# A helical minibinder against DinB

The surface covered by this 81-residue minibinder combines a pair of strands, a stretch of helix bearing leucine and histidines, and flanking loops that carry arginines. It belongs to the damage-inducible protein DinB from an Acidobacteriota bacterium.

Target sequence: MRLVDILLPEYDREIEATAATLSQLPGDGLGWRPEPAARSAGELISHLAEITLWADPILRKDEIDLDDRRLLTAAATLAEAQTQFQTAAAEGRRALVERIDSELTADWTLARGGTTLFVVPRVTALRVLVLNHLIHHRGQLTVYLRSLGASVPPLYGPTRQR

Starting binder: MPTARERRRAALQRHHDALTRYARELRERAERRGSRRLARKATEVGMLAFEVPELFPDDLTDADLAEIERIVRDVEREVSR

A model of the two together, with the target as the first chain:
Amino acid sequence: MRLVDILLPEYDREIEATAATLSQLPGDGLGWRPEPAARSAGELISHLAEITLWADPILRKDEIDLDDRRLLTAAATLAEAQTQFQTAAAEGRRALVERIDSELTADWTLARGGTTLFVVPRVTALRVLVLNHLIHHRGQLTVYLRSLGASVPPLYGPTRQR
Amino acid sequence: MPTARERRRAALQRHHDALTRYARELRERAERRGSRRLARKATEVGMLAFEVPELFPDDLTDADLAEIERIVRDVEREVSR
Repeated sequence: MRLVDILLPEYDREIEATAATLSQLPGDGLGWRPEPAARSAGELISHLAEITLWADPILRKDEIDLDDRRLLTAAATLAEAQTQFQTAAAEGRRALVERIDSELTADWTLARGGTTLFVVPRVTALRVLVLNHLIHHRGQLTVYLRSLGASVPPLYGPTRQR
Repeated sequence: MPTARERRRAALQRHHDALTRYARELRERAERRGSRRLARKATEVGMLAFEVPELFPDDLTDADLAEIERIVRDVEREVSR
């Protein structure tokens, strides 16, 4: 069994779960934020897309500098946010399918301003920086959805409607 | 006087900066000594430095912040050995 055979179903499941969560946001809810200093719903959704944009360079390069990461402007519409996310996810998926085990187990570096933060196997970078990070911020989005009175899709088990 | 959220955000930034320095120190030591254990520790500390400002700014309790502070102090003690 290749590492890709384990990772790809997980990647697809988390992308699908995130897309389902995104689709529940009311179109007029993008500007909503729980507090003045917090991300708006639109900013949070764009951040989910930004996280997903990391998958491709993690899988194709040996190092990313955090200061050079792509940032996205907060989406003006839900459709734009969905397109941002799906485009990023498709790029990452193509890169993942092409990887072999020796590439996935090879060292990969995260730096900030030229300073190494950590060196890990590439597969670990994908899991930590993309998948775990995505799940965390998707969890924040479900709190936003509940505050807006929207439905929260079943992700890992039954959900409660409010 | 700064709000509780402003104090939290400032504390998280200070923790990130400290952990970044500690990760660099541990990695330099690992290279000097050829130590895989120190290299793994440097990696763990670098991951924590990355995660602190990305994961916690909007939903931390005071208990969560205290736990992060405790972890940062434990890392500082290890770096100071």

All structures and binding changes here come from prediction, and none is measured at the bench. Each round mutates the best binder so far, called the reference, and is compared with it.

## Helix 2 and its neighbours

Round 1 makes T43S in helix 2, where the threonine only grazes target F118, V119 and V120. The ranking is essentially unchanged, and the reference stays. Serine rests against F118 and hydrogen-bonds to the V119 backbone, so the missing methyl group seems dispensable.

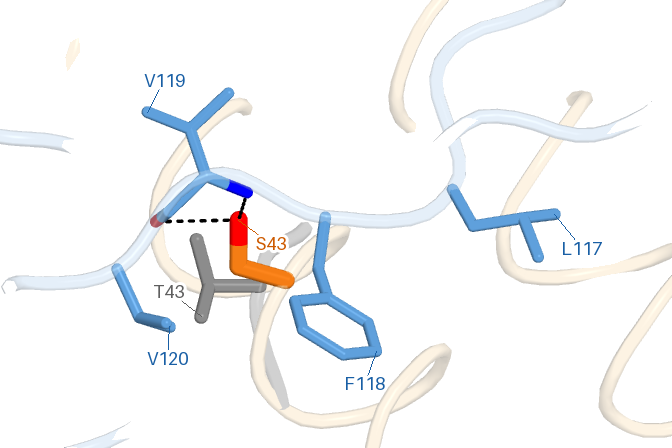
T43S beside target L117, F118, V119 and V120, with the old side chain gray, the new one orange and target residues blue. In every panel, a dashed line is a polar contact in that particular model; a bond that most other predictions lack is treated as absent in the text.

Round 2, F50Q, replaces a helix 2 ring nestled among target L66, L110, F118 and L129. This is expected to reduce affinity sharply and is dropped. The binder can no longer be placed reliably, probably because a polar amide is a poor substitute for a ring in this greasy hollow.

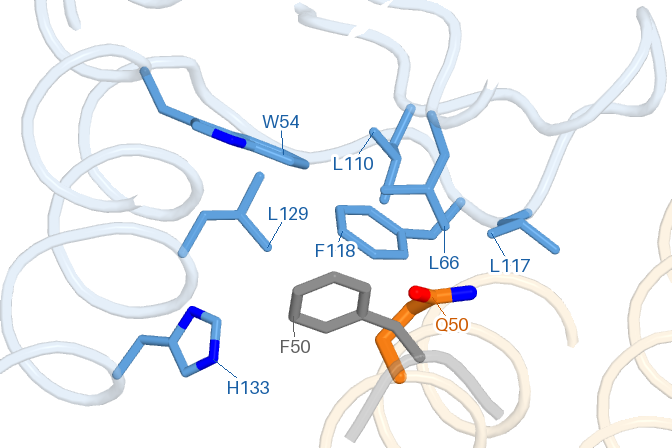
F50Q laid onto the earlier pose, among target L66, L110, F118 and L129.

Round 3 combines R9H/T20E/E54K. In helix 1, R9 skims target A37 and T20 lies against L117; in helix 2, E54 pairs with target R69, touches H133 and makes a backbone hydrogen bond with H137. The variant ranks lower and is discarded, its pose uncertain. Lysine facing R69 could be repelled, but the three effects cannot be separated.

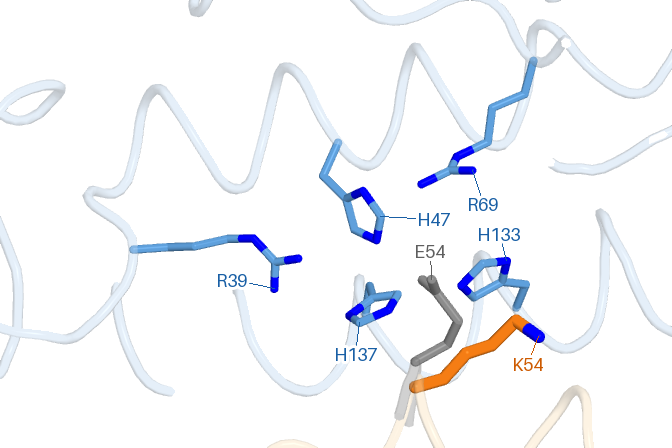
E54K near target R69, H133 and H137.

In round 4, G46A/E54M changes that same glutamate and a helix 2 glycine lying just by target L117 and F118. The pair is expected to reduce affinity and is not kept. With no dependable pose, either the lost salt bridge or crowding at position 46 could be responsible.

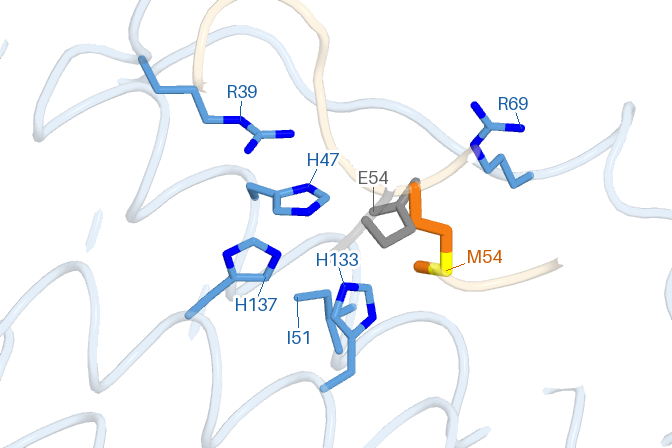
E54M near target R69, H133 and H137.

## Helix 1 and the rim of the site

Round 5 brings H16L/D59E. H16 in helix 1 leans on and hydrogen-bonds to target R112, while D59, in the loop after helix 2, brushes target H136 and Q140. The variant ranks higher and becomes the reference. L16 hardly reaches R112, which now hydrogen-bonds to binder T20, and E59 meets target A37. Binder A49 settles against target L117, while L55 loses its backbone bond with target H136. The gain may come from this resettling, and neither mutation can be credited alone.

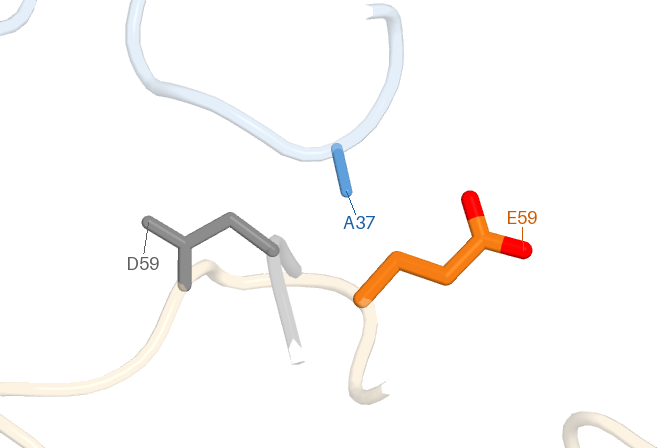
D59E beside target A37, with the old binder laid onto the new pose.

Round 6 makes R24S, at a helix 1 arginine resting on target T115. Predicted affinity holds steady, and the reference is retained. Serine keeps only a faint contact with T115, suggesting the long side chain adds little.

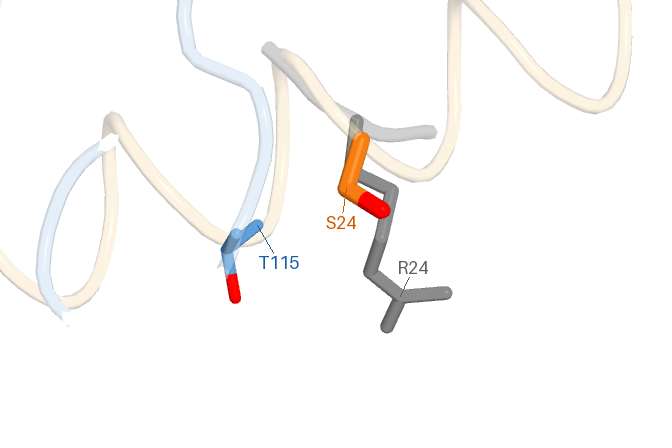
R24S next to target T115.

Round 7 puts R24A at the same T115 contact. It ranks level with the reference and is not adopted. Alanine just skirts target T115 and T116; as with serine, neither length nor charge appears necessary.

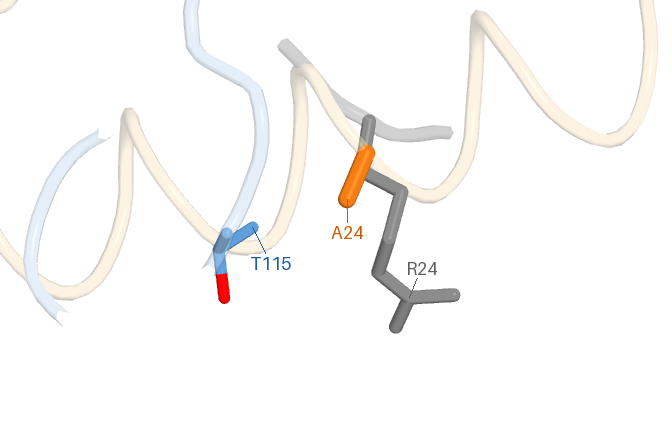
R24A next to target T115.

P53Y, in round 8, replaces a helix 2 proline that has no lasting contact with the target. It is expected to enhance affinity and is carried forward. Tyrosine lies against target L66 and R69, plausibly covering surface left bare before; removing proline may also suit the helix. Binder L16, F56 and D58 gain contact with target R112, R39 and A37 respectively, while E59 leaves A37.

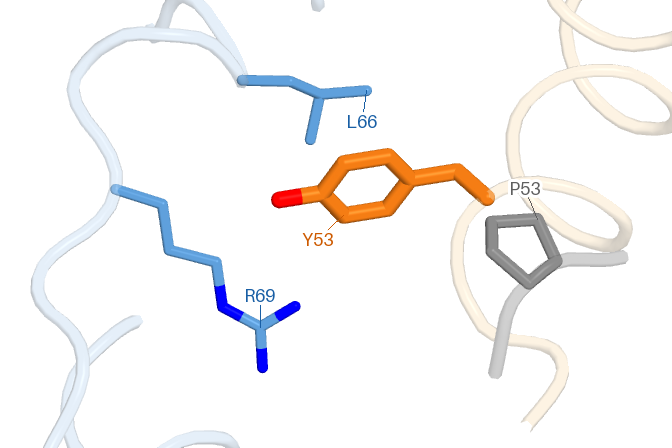
P53Y with target L66 and R69.

Round 9 makes T20I, where threonine hydrogen-bonds to target R112 and touches T115 and L117. The design ranks lower and is set aside. Isoleucine still touches T115 and L117 but has no hydroxyl for R112, the likely cost. Binder A49 also loses contact with L117.

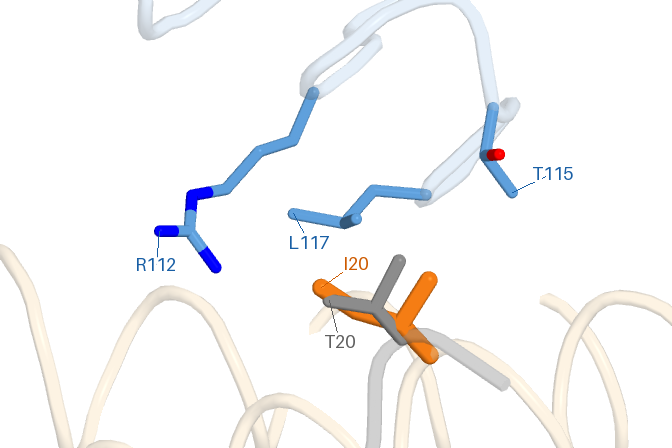
T20I among target R112, T115 and L117.

## Along the target's strands

Round 10 combines L16I/R27P/F50L. L16 and R27 in helix 1 sit against target R112 and T116 respectively, and F50 occupies its hollow, now also touching H133. The trio ranks far lower and is rejected. No reliable pose emerges. Proline may distort the helix and leucine may underfill the hollow, though neither is tested alone.

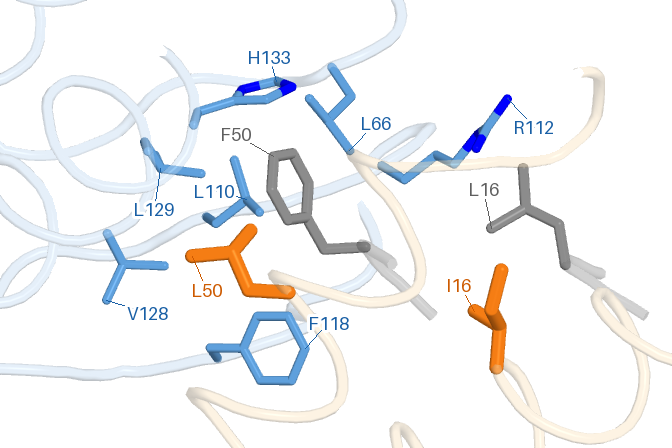
F50L and L16I, with target L66, L110, R112, F118 and L129.

In round 11, G46K replaces the glycine that lies close to target L117 and F118. It is expected to reduce affinity greatly, so glycine stays. The binder's placement becomes uncertain. Helix 2 probably passes too near the strand to admit a long, charged side chain, and tight space would also fit the earlier variant containing G46A.

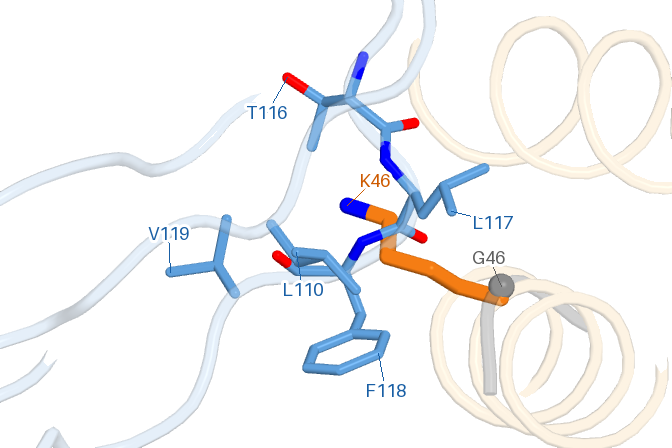
G46K laid onto the earlier pose, near target L110, L117 and F118.

Round 12 pairs R5Y/Q13E in helix 1. R5 has no persistent target contact in this reference, and Q13 lightly touches target R112. The ranking hardly moves, and the pair is not kept. Y5 reaches target A37, but E13 finds no stable partner.

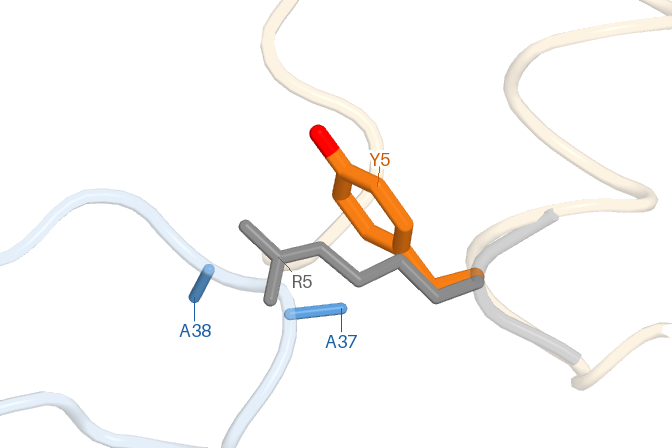
R5Y near target A37 and A38, with the old binder laid onto the new pose.

Round 13, R27A, shortens the arginine lying on target T116. The variant ranks much lower and is dropped. Alanine loses hold of the target and the pose shifts: binder Q13 and D17 engage target R112, while L16 and T20 let go of it and T20 also leaves T115. The arginine may keep helix 1 in register along the strands.

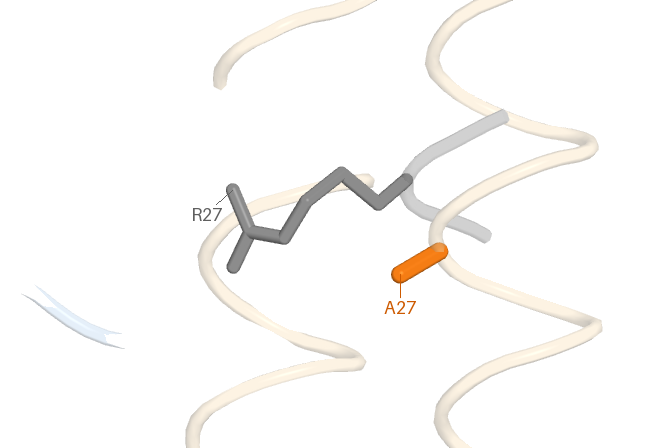
R27A with the old binder laid onto the new pose, and no target residue near enough to draw.

## The flanking loops and the strand edge

Round 14 makes R5Y/Q13E/F56E, repeating the round 12 pair and changing a loop phenylalanine that leans on target R39. This is expected to enhance affinity greatly, and all three mutations enter the reference. E56 forms a salt bridge with R39 and E13 another with target R112, while Y5 covers target E35, A37 and A38. Binder M47 gains target V128, D58 moves from target A37 to P34, and E59 switches its hydrogen bond from target Q140 to H136; F50 loses target L110. Since the pair alone was neutral, F56E makes the difference in this background, probably by matching the arginine's charge.

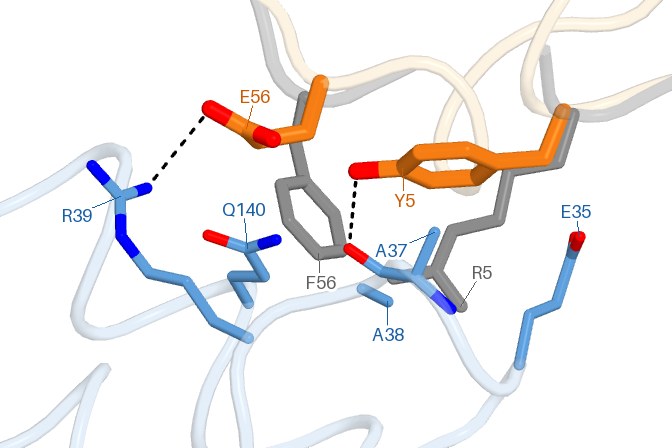
R5Y and F56E near target E35, A37, A38 and R39, with the old binder laid onto the new pose.

Round 15 introduces T43Y, where threonine now rests on target F118. It ranks lower and is not retained. Tyrosine touches F118 and V120, and a few contacts appear elsewhere, though binder D58 leaves target P34. The contacts do not explain the decline; given that serine was tolerated, bulk may be the problem.

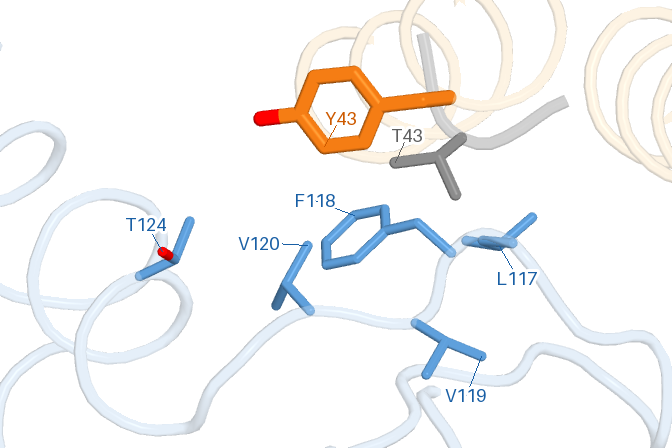
T43Y beside target F118, V119 and V120.

E59M, in round 16, replaces a glutamate that hydrogen-bonds to target H136 and touches Q140. Expected affinity is about the same, so the reference stands. Methionine lies along target Q140 and V143, and binder E54 gains hydrogen bonds with target H133 and H137, perhaps offsetting the lost one.

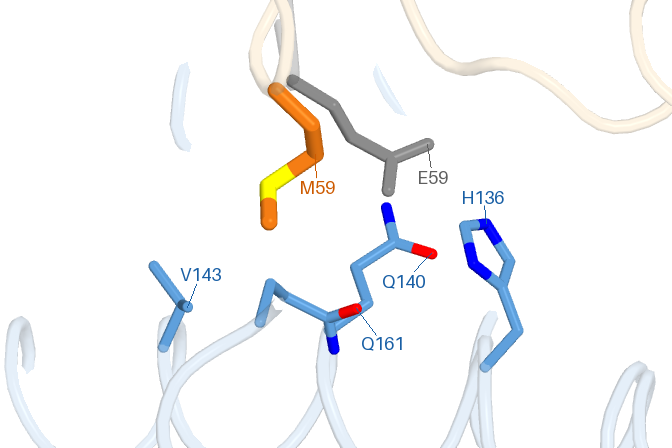
E59M near target H136, Q140 and V143.

Round 17 combines D17Q/R27Y/Y53F. D17 in helix 1 forms a salt bridge with target R112, R27 touches target T116 and bonds to the L117 backbone, and Y53 touches target L66 and R69, hydrogen-bonding to the latter. The set is expected to reduce affinity and is dropped. Q17 only grazes R112, which also loses its bond to binder T20. F53 keeps the packing without the hydrogen bond, and Y27 touches target T116 and F118 and bonds to the V119 backbone. The lost polar links may matter, but no single mutation can be blamed.

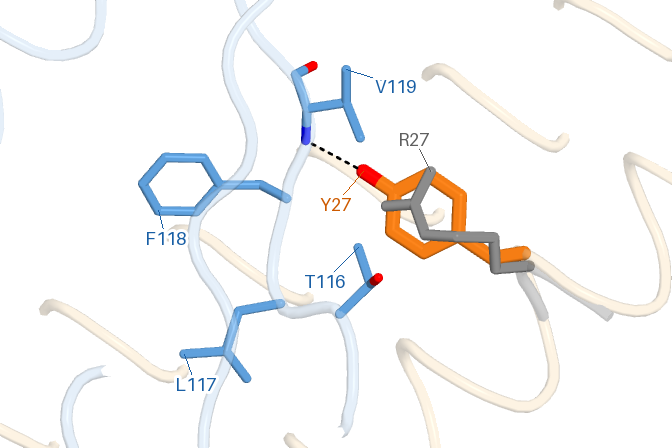
R27Y along target T116, L117, F118 and V119.

Round 18 makes A49V/E56T. A49 in helix 2 is in slight contact with target L117, and E56 pairs with target R39. The variant ranks far lower and is discarded. V49 presses on L117, while T56 scarcely reaches R39. Binder T20 loses L117, and Y5 loses target E35 and A38. Losing the salt bridge is a plausible cause, consistent with round 14, though crowding by valine may contribute.

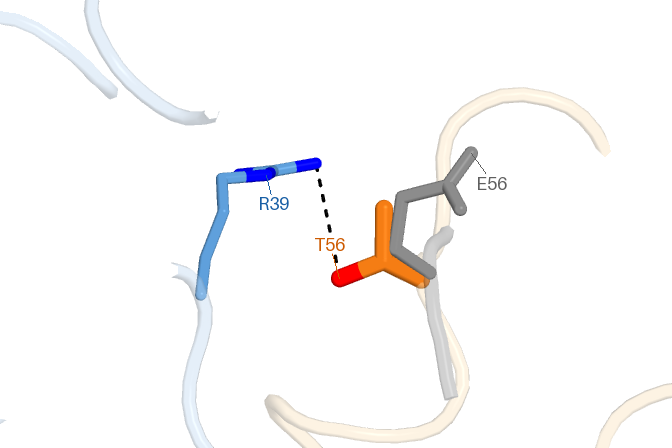
E56T beside target R39, with the old binder laid onto the new pose.

## The whole interface

The best design is the round 14 reference, carrying R5Y/Q13E/H16L/P53Y/F56E/D59E. It ranks far above the start, with a confidently predicted interface.

Final binder: MPTAYERRRAALERHLDALTRYARELRERAERRGSRRLARKATEVGMLAFEVYELEPDELTDADLAEIERIVRDVEREVSR

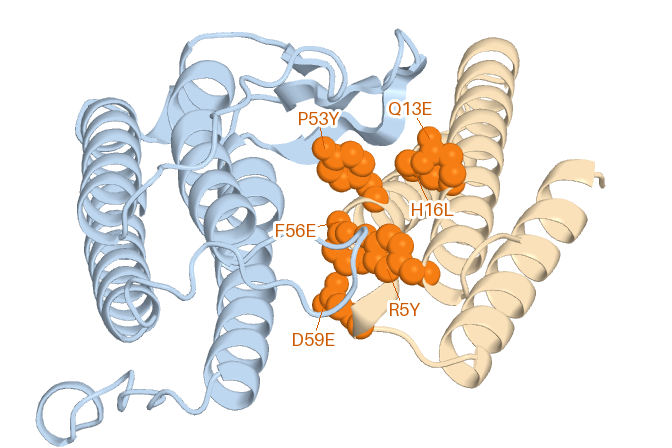
The final complex, with the target pale blue, the binder pale orange and side chains that differ from the start as orange spheres.

## What the target wants from a binder

The predictions favor a hydrophobic centre edged with polar partners for the target's arginines. At the centre, binder F50 fills the hollow formed by target W54, L66, V128, L129 and H133. Beside it, binder M47 covers target F118 and V128, and Y53 covers target L66 and R69.

At the edges, they favor an acid at binder position 56 for target R39, a threonine hydroxyl at 20 for target R112, and arginine at 27 along the strand. Binder E13 and D17 also pair with R112, and E54 lies by the target's histidines, although none is tested alone. Binder positions 24 and 59 tolerate the substitutions tried.

The predictions argue against glutamine in the central hollow, a long charged residue in place of binder G46, a large ring at 43, isoleucine at 20 and trimming R27 to alanine.